# Side-chain replacements in a nanobody against the ribonuclease P protein

The surface covered by this nanobody combines a patch of aromatic and aliphatic side chains, a strand with backbone groups available for hydrogen bonding, and a scattering of charged residues. It belongs to the protein component of ribonuclease P from Streptococcus.

Target sequence: MKKTHRVKSDKDFKAIFDYGKSAANRHFVLYYLDKNYPHYRVGLSVSKKLGNAVVRNNIKRKIRHAFMELSQDIDHKDYVIIARKGVENLDYQAIKKNMIHVFSIAKCYSKKG

Starting nanobody sequence: EVQLVESGGGLVQPGGSLRLSCAASGFTLDDAEFIHWVRRAPGKGEELVARILATIGITYYADSVKGRFTISADISKNTAYLQMNSLRVEDTAVYYCARDILEEGVVTDVRSNLHWGQGTLVTVSS

The two are predicted to dock like this:
Amino acid sequence: MKKTHRVKSDKDFKAIFDYGKSAANRHFVLYYLDKNYPHYRVGLSVSKKLGNAVVRNNIKRKIRHAFMELSQDIDHKDYVIIARKGVENLDYQAIKKNMIHVFSIAKCYSKKG
Amino acid sequence: EVQLVESGGGLVQPGGSLRLSCAASGFTLDDAEFIHWVRRAPGKGEELVARILATIGITYYADSVKGRFTISADISKNTAYLQMNSLRVEDTAVYYCARDILEEGVVTDVRSNLHWGQGTLVTVSS
């Protein structure tokens, strides 16, 4: 994921806090906000209760990879994706399926074509 | 049975300090909820003072308190804090801790669907 596509500071999150929306399913919470950028920005959160640093980094890598594969079908907005308890037990395809689902709840996912 | 219990309010002189606590039960602070501190002064509406997303440490402060107040969270104690320094008479209010209510399959505005605690009174006077 390119550096310009990562949410990195309190300033980047401020508008989500003030004007954003949330959606949730069993495995993810998604905070999101429309922005006037030519691209999306994504912040990831994986709680320490889901595992040690190795486990959490592995989860983050799976989420980033799934988001990159889905990105052409996802609206250009600012997002914070938060992994819920249970995500540590999912394989890549299950993570991708649950991401499609939570983005669909938010009405931010549209398969092109 | 989500509960938020605020404590630490009291009477303090201008320039003084107080630390408010928000003890959470029925959920954990790292379950992806924003924790908000909101205050209600006599004759005024509700003002968002500060908020935190504890899992990644993102904070927000109202301009009226920036540089004087610090929000924090201790995940191991499931408690959020508001450190209030350089207190002024206009900081007198009932302070509430609040969290987002998240329902699976439902879209909500971040600020609009909150579960509130009972509040703690802070009085700043000489």
């Amino acid at each position: 994921m390119k550096k310009t596509h990562r949410v990195k500071s309190d300033k980047d999150f401020k508008a989500i806090f003030d004007y954003g929306k949330s959606a949730a399913n069993r495995h993810f919470v998604l905070y999101y906000l429309d922005k006037n950028y030519p691209h999306y920005r994504v912040g990831l959160s994986v709680s320490k209760k889901l595992g040690n640093a190795v486990v959490r980094n592995n989860i983050k890598r799976k989420i980033r990879h799934a988001f990159m594969e889905l990105s052409q079908d996802i609206d250009h907005k600012d997002y914070v994706i938060i992994a819920r308890k249970g995500v540590e037990n999912l394989d890549y395809q299950a993570i991708k399926k649950n991401m499609i689902h939570v983005f669909s709840i938010a009405k931010c996912y549209s398969k092109k074509g | 049975e989500v509960q938020l219990v605020e404590s630490g309010g009291g009477l303090v002189q201008p320039g003084g300090s107080l630390r408010l606590s928000c003890a959470a039960s029925g959920f954990t602070l790292d379950d992806a909820e924003f924790i908000h501190w909101v205050r209600r002064a006599p004759g005024k509406g509700e003002e968002l003072v500060a908020r935190i997303l504890a899992t990644i440490g993102i904070t927000y402060y109202a301009d009226s308190v920036k540089g004087r107040f610090t929000i924090s969270a201790d995940i191991s104690k499931n408690t959020a804090y508001l450190q209030m320094n350089s207190l002024r008479v206009e900081d007198t209010a009932v302070y509430y801790c609040a969290r987002d209510i998240l329902e699976e399959g439902v879209v909500t505005d971040v600020r609009s669907n909150l579960h509130w605690g009972q509040g703690t009174l802070v009085t700043v006077s000489s």

All structures and outcomes here are computed, and none has been confirmed by experiment. Numbering runs sequentially along each chain and follows no antibody scheme. Each design is compared with the reference, the best sequence so far, which is initially the starting nanobody.

## 1. D100->E

Binder D100, in the CDR3 loop, only grazes target Y31. In the prediction, D100->E appears inconsequential for binding. The longer glutamate lies against Y31 and hydrogen-bonds to it, but these contacts seem to add little, and D100 stays.

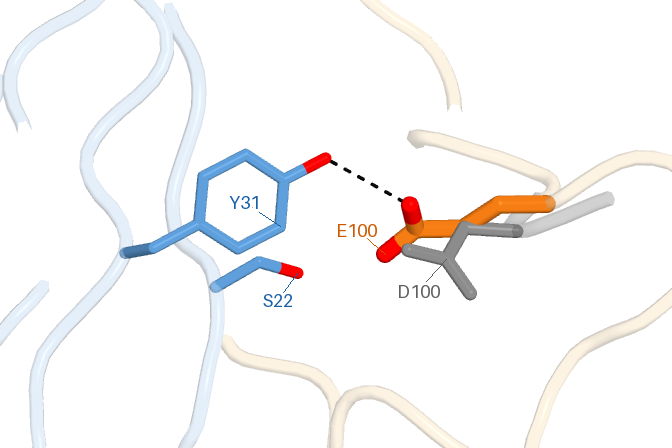
D100->E beside target S22 and Y31, with the old side chain in gray, the new one in orange and target residues in blue. The close-ups each come from a single predicted structure, whose polar contacts are dashed; the text goes by what most predictions agree on, which may be fewer bonds.

## 2. D31->S

Binder D31, in CDR1, forms a salt bridge with target K49. Predicted binding with D31->S holds. Serine makes no lasting contact, but among several shifts elsewhere, binder E33 gains a salt bridge with target R84, which may offset the loss. The reference is unchanged.

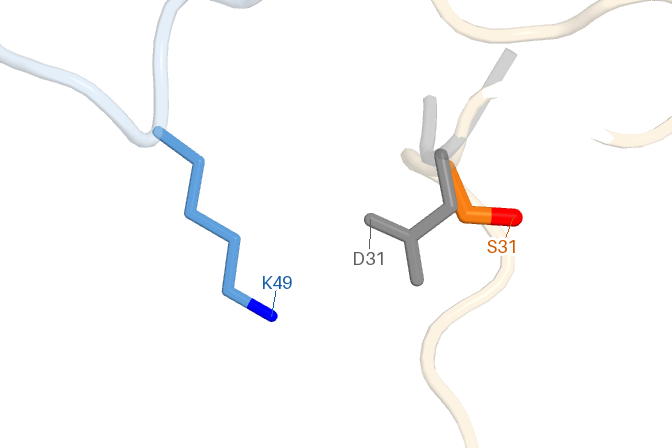
D31->S beside target K49.

## 3. I58->Y

Binder I58, in CDR2, rests on the helical target residues F13 and F17. In terms of modelled binding, the I58->Y variant is improved. Tyrosine keeps both contacts and also reaches target K14, probably because its broad ring covers more of the helix. The bridge from binder E33 to target R84 appears here too. This design becomes the reference.

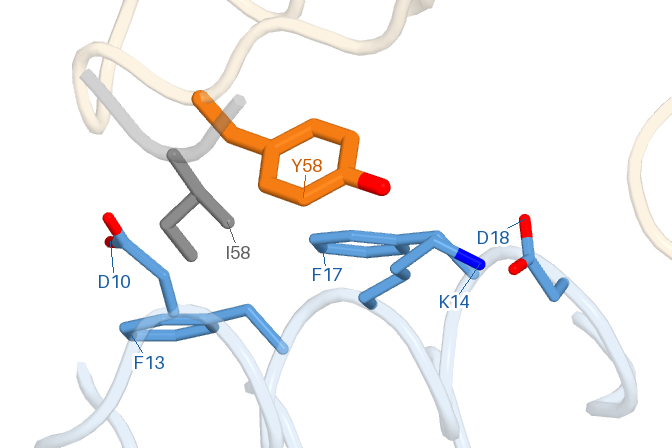
I58->Y among target D10, F13, K14, F17 and D18.

## 4. D100->W

Tryptophan replaces binder D100, which has only a glancing contact with target Y31. Predicted affinity for D100->W comes out flat. The large ring lies against target S22 and Y31, and binder I56 and L102 gain packing, while binder T28 and E33 lose polar contacts. These changes may cancel, and the replacement is set aside.

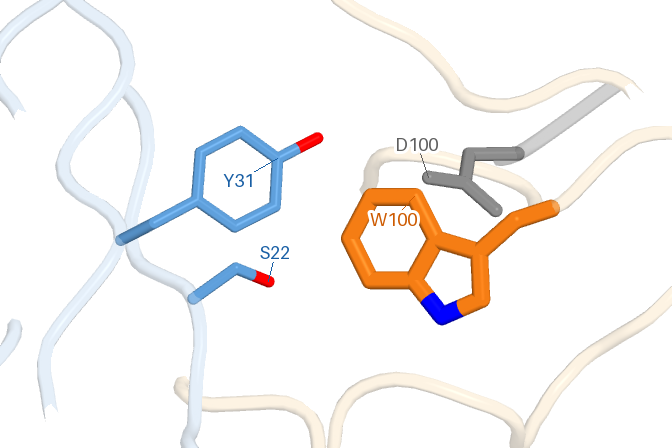
D100->W beside target S22 and Y31.

## 5. D109->R

Binder D109, in CDR3, forms a salt bridge with target K21. When binding is computed for D109->R, the result is a large gain over the reference. Arginine lies along K21 and hydrogen-bonds to the backbone of target Y19. Its reach and its hydrogen-bond donors plausibly outweigh both the lost bridge and the hydrogen bonds that binder R51 and V110 lose to the target backbone. Charge pairing alone would be a poor guide here. R109 is carried forward.

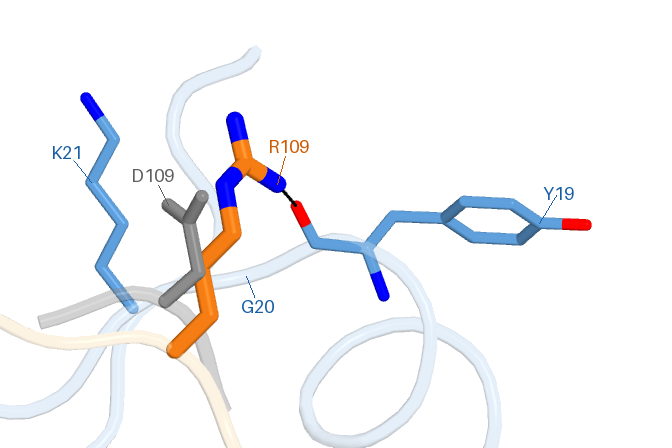
D109->R beside target Y19, G20 and K21.

## 6. T55->A

Binder T55, in CDR2, touches target I82 and hydrogen-bonds to target S45 through both backbone and side chain. Under T55->A, the interface is expected to become neither stronger nor weaker. Alanine keeps the backbone bond and the I82 contact, suggesting that the hydroxyl is dispensable. The reference retains T55.

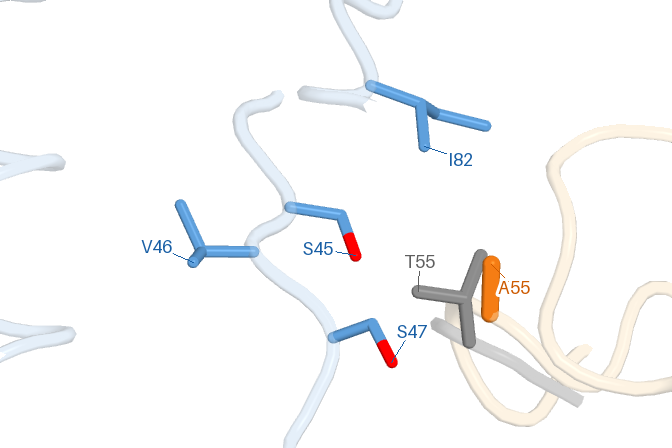
T55->A near target S45, V46, S47 and I82.

## 7. R109->Y

Binder R109 lies along target K21 and bonds to the backbone of target Y19. R109->Y appears detrimental to predicted binding. Tyrosine still contacts K21 but lacks the backbone bond, so packing alone probably does not account for arginine's advantage. R109 stays.

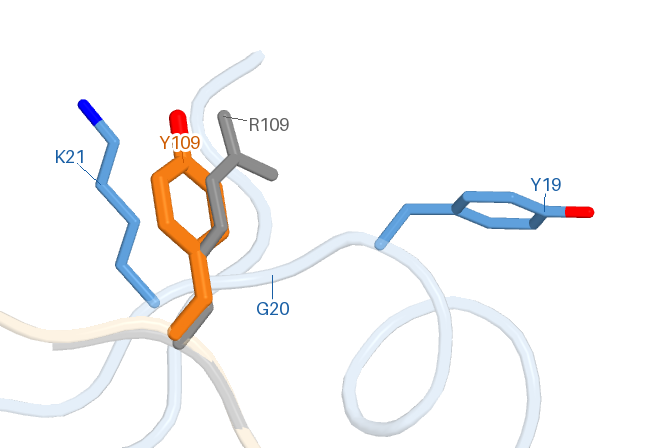
R109->Y beside target Y19, G20 and K21.

## 8. I56->S

Binder I56, in CDR2, nestles against target F13, F17 and S45. Modelled binding with I56->S worsens sharply. Serine makes a backbone hydrogen bond to S45 but loses all the packing. A small polar side chain presumably leaves the two phenylalanines poorly covered, at a cost the new bond cannot repay. I56 is kept.

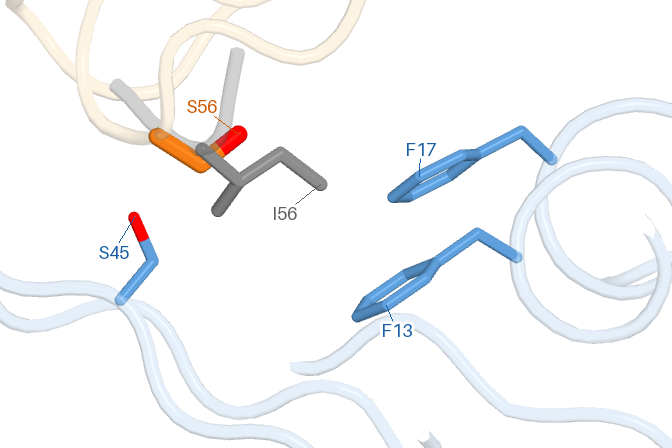
I56->S beside target F13, F17 and S45.

## 9. E104->P

Binder E104, in CDR3, leans on the target loop residues N25 and R26. As for predicted binding, the E104->P variant is essentially unchanged. Proline only brushes target A24 and N25, which suggests that glutamate's packing contributes little. The replacement is not adopted.

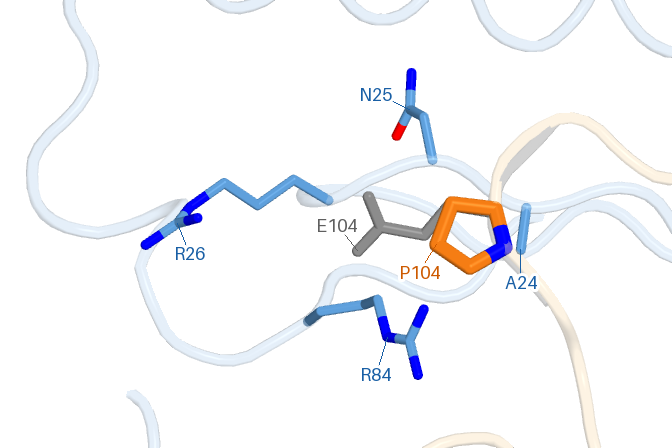
E104->P near target A24, N25, R26 and R84.

## 10. R51->L

Binder R51, in CDR2, forms a salt bridge with target D18. Computed affinity for R51->L goes down. Leucine finds no stable partner, and although binder V110 gains contacts with target G20 and K21, these apparently cannot replace the charge pair. R51 remains.

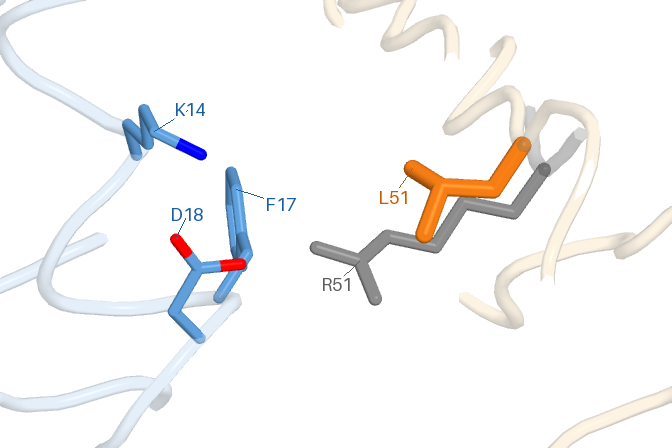
R51->L near target K14, F17 and D18.

## 11. R51->M

Methionine, long and flexible but uncharged, now replaces binder R51, the partner of target D18. Binding is modelled for R51->M, and the result is a loss relative to the reference. Methionine scarcely reaches target F17 and D18. Two nonpolar substitutes thus point to the salt bridge as the likely value of R51, which stays.

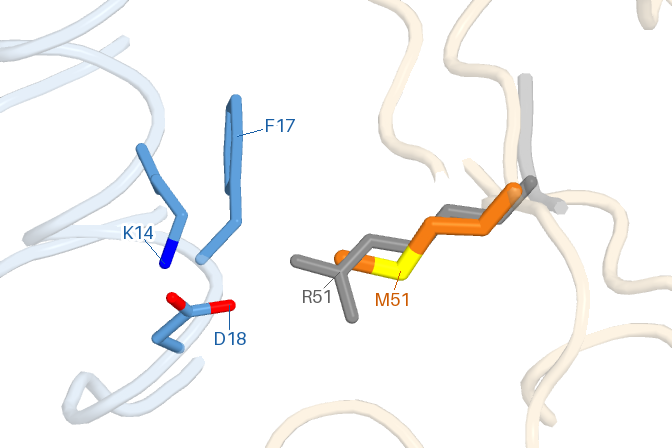
R51->M near target K14, F17 and D18.

## 12. R111->G

Binder R111, in CDR3, pairs with target D18 in the starting nanobody but has no persistent target contact in the current reference. Under R111->G, the interface is predicted to become stronger. Glycine makes no contact either, so the contacts do not explain the gain. Greater loop freedom or removal of a spare positive charge might contribute. This design becomes the reference.

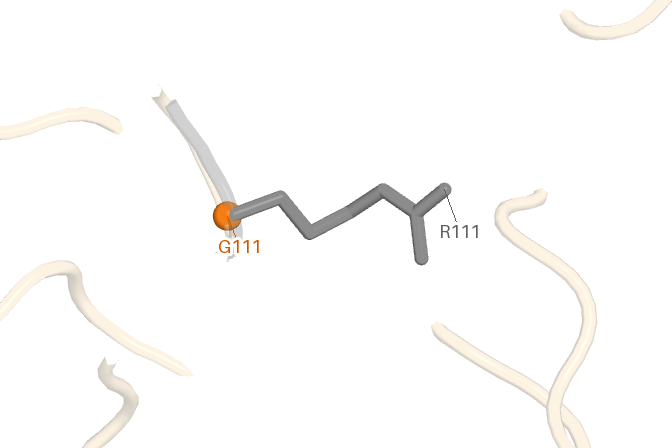
R111->G, with no target residue close enough to be drawn.

## 13. T55->A

The alanine replacement returns, now alongside G111, with binder T55 still bonding to target S45 and touching target I82. T55->A appears to make no difference to predicted binding. The backbone bond and the packing survive as before, again implying little role for the hydroxyl. The reference keeps threonine.

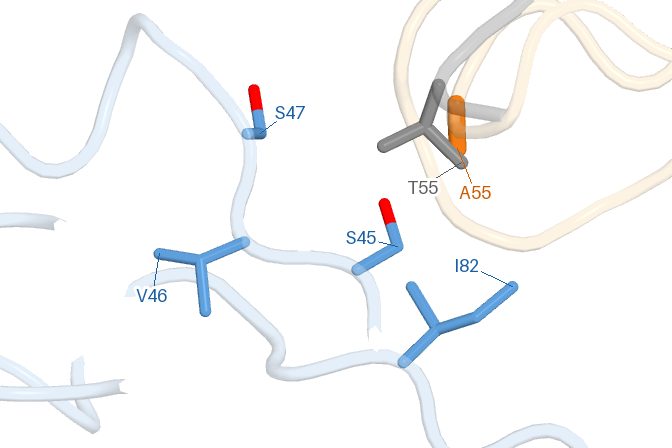
T55->A near target S45, V46, S47 and I82.

## 14. V107->S

Binder V107, in CDR3, sits against target K21 and I105. Computed binding with V107->S worsens. Serine hydrogen-bonds to target Y32 and the backbone of target S22, but valine's packing disappears, and binder Y60 and V110 lose packing too. Polar groups must give up water to form such bonds, so the exchange probably returns less than the nonpolar contact provides. V107 is retained.

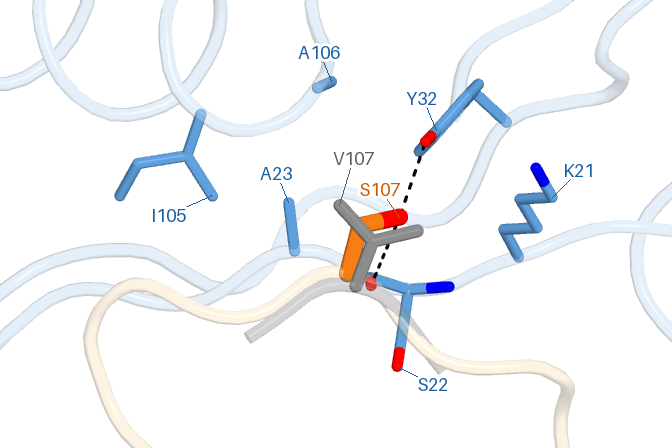
V107->S among target K21, S22, A23, Y32, I105 and A106.

## 15. D100->S

Binder D100 has no sustained target contact in the current reference. In predicted binding, the D100->S variant is impaired. Serine likewise makes no contact, so nothing direct explains the loss. Some contacts form elsewhere, while binder D31, Y60 and R109 lose interactions with target K49, K14 and Y19, respectively. Since glutamate and tryptophan are tolerated in earlier references, serine may be too small to support the loop's shape. D100 stays.

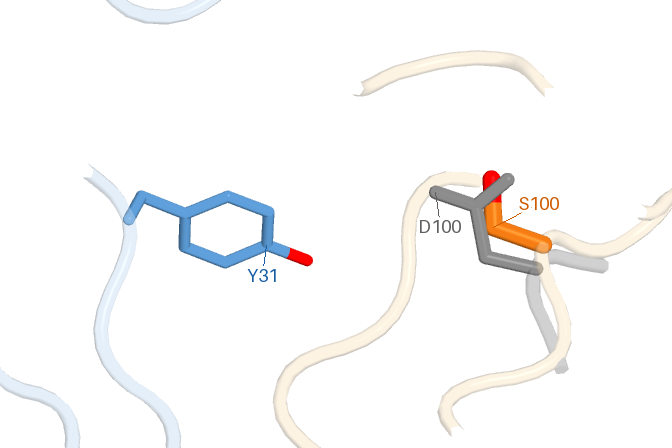
D100->S near target Y31.

## 16. T108->L

Binder T108, in CDR3, hydrogen-bonds through its backbone to the target strand at S22. Expected affinity for T108->L stays level. Leucine preserves these bonds, which probably explains the tolerance. Binder Y60 and R109 lose the same interactions as in design 15, so those losses alone are unlikely to explain that earlier result. The reference is unchanged.

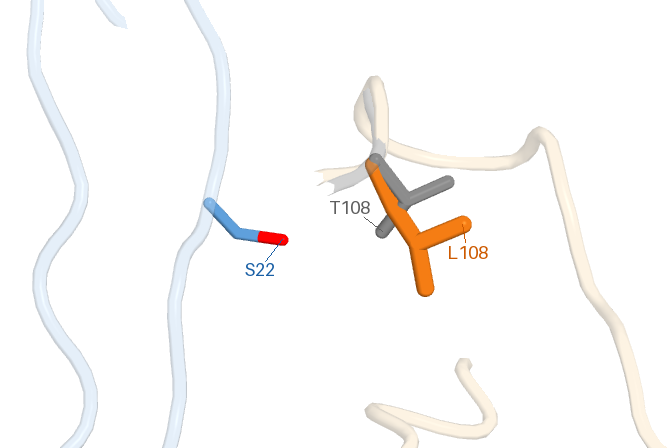
T108->L beside target S22.

## The resulting nanobody

The best design of the series is I58->Y + D109->R + R111->G. It is predicted to bind far better than the starting nanobody, and its interface is modelled with confidence.

Final sequence: EVQLVESGGGLVQPGGSLRLSCAASGFTLDDAEFIHWVRRAPGKGEELVARILATIGYTYYADSVKGRFTISADISKNTAYLQMNSLRVEDTAVYYCARDILEEGVVTRVGSNLHWGQGTLVTVSS

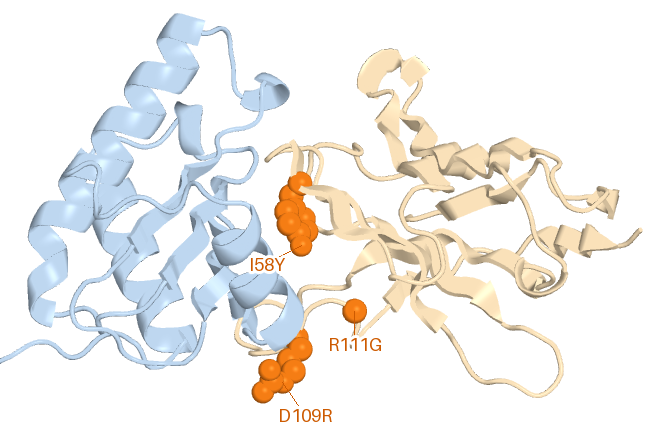
The whole final complex, with the target in pale blue, the binder in pale orange and the side chains that differ from the start as orange spheres.

## What this target wants from a binder

The predictions favor nonpolar cover for target F13 and F17, with isoleucine at binder position 56 and a tyrosine at 58 that also reaches target K14. They likewise favor a nonpolar side chain such as valine at binder position 107, against target K21 and I105. Arginine is preferred at binder position 51, where it pairs with target D18, and at 109, where it lies along target K21 and reaches the backbone of Y19 and G20. At binder position 111, glycine is favored over an arginine that has no partner.

Binder positions 31, 55, 104 and 108 tolerate the replacements tried, with 55 and 108 keeping their backbone hydrogen bonds, and position 100 accepts glutamate or tryptophan without benefit. The predictions argue against serine at 100, 107 and especially 56, against leucine or methionine at 51, and against exchanging arginine for tyrosine at 109.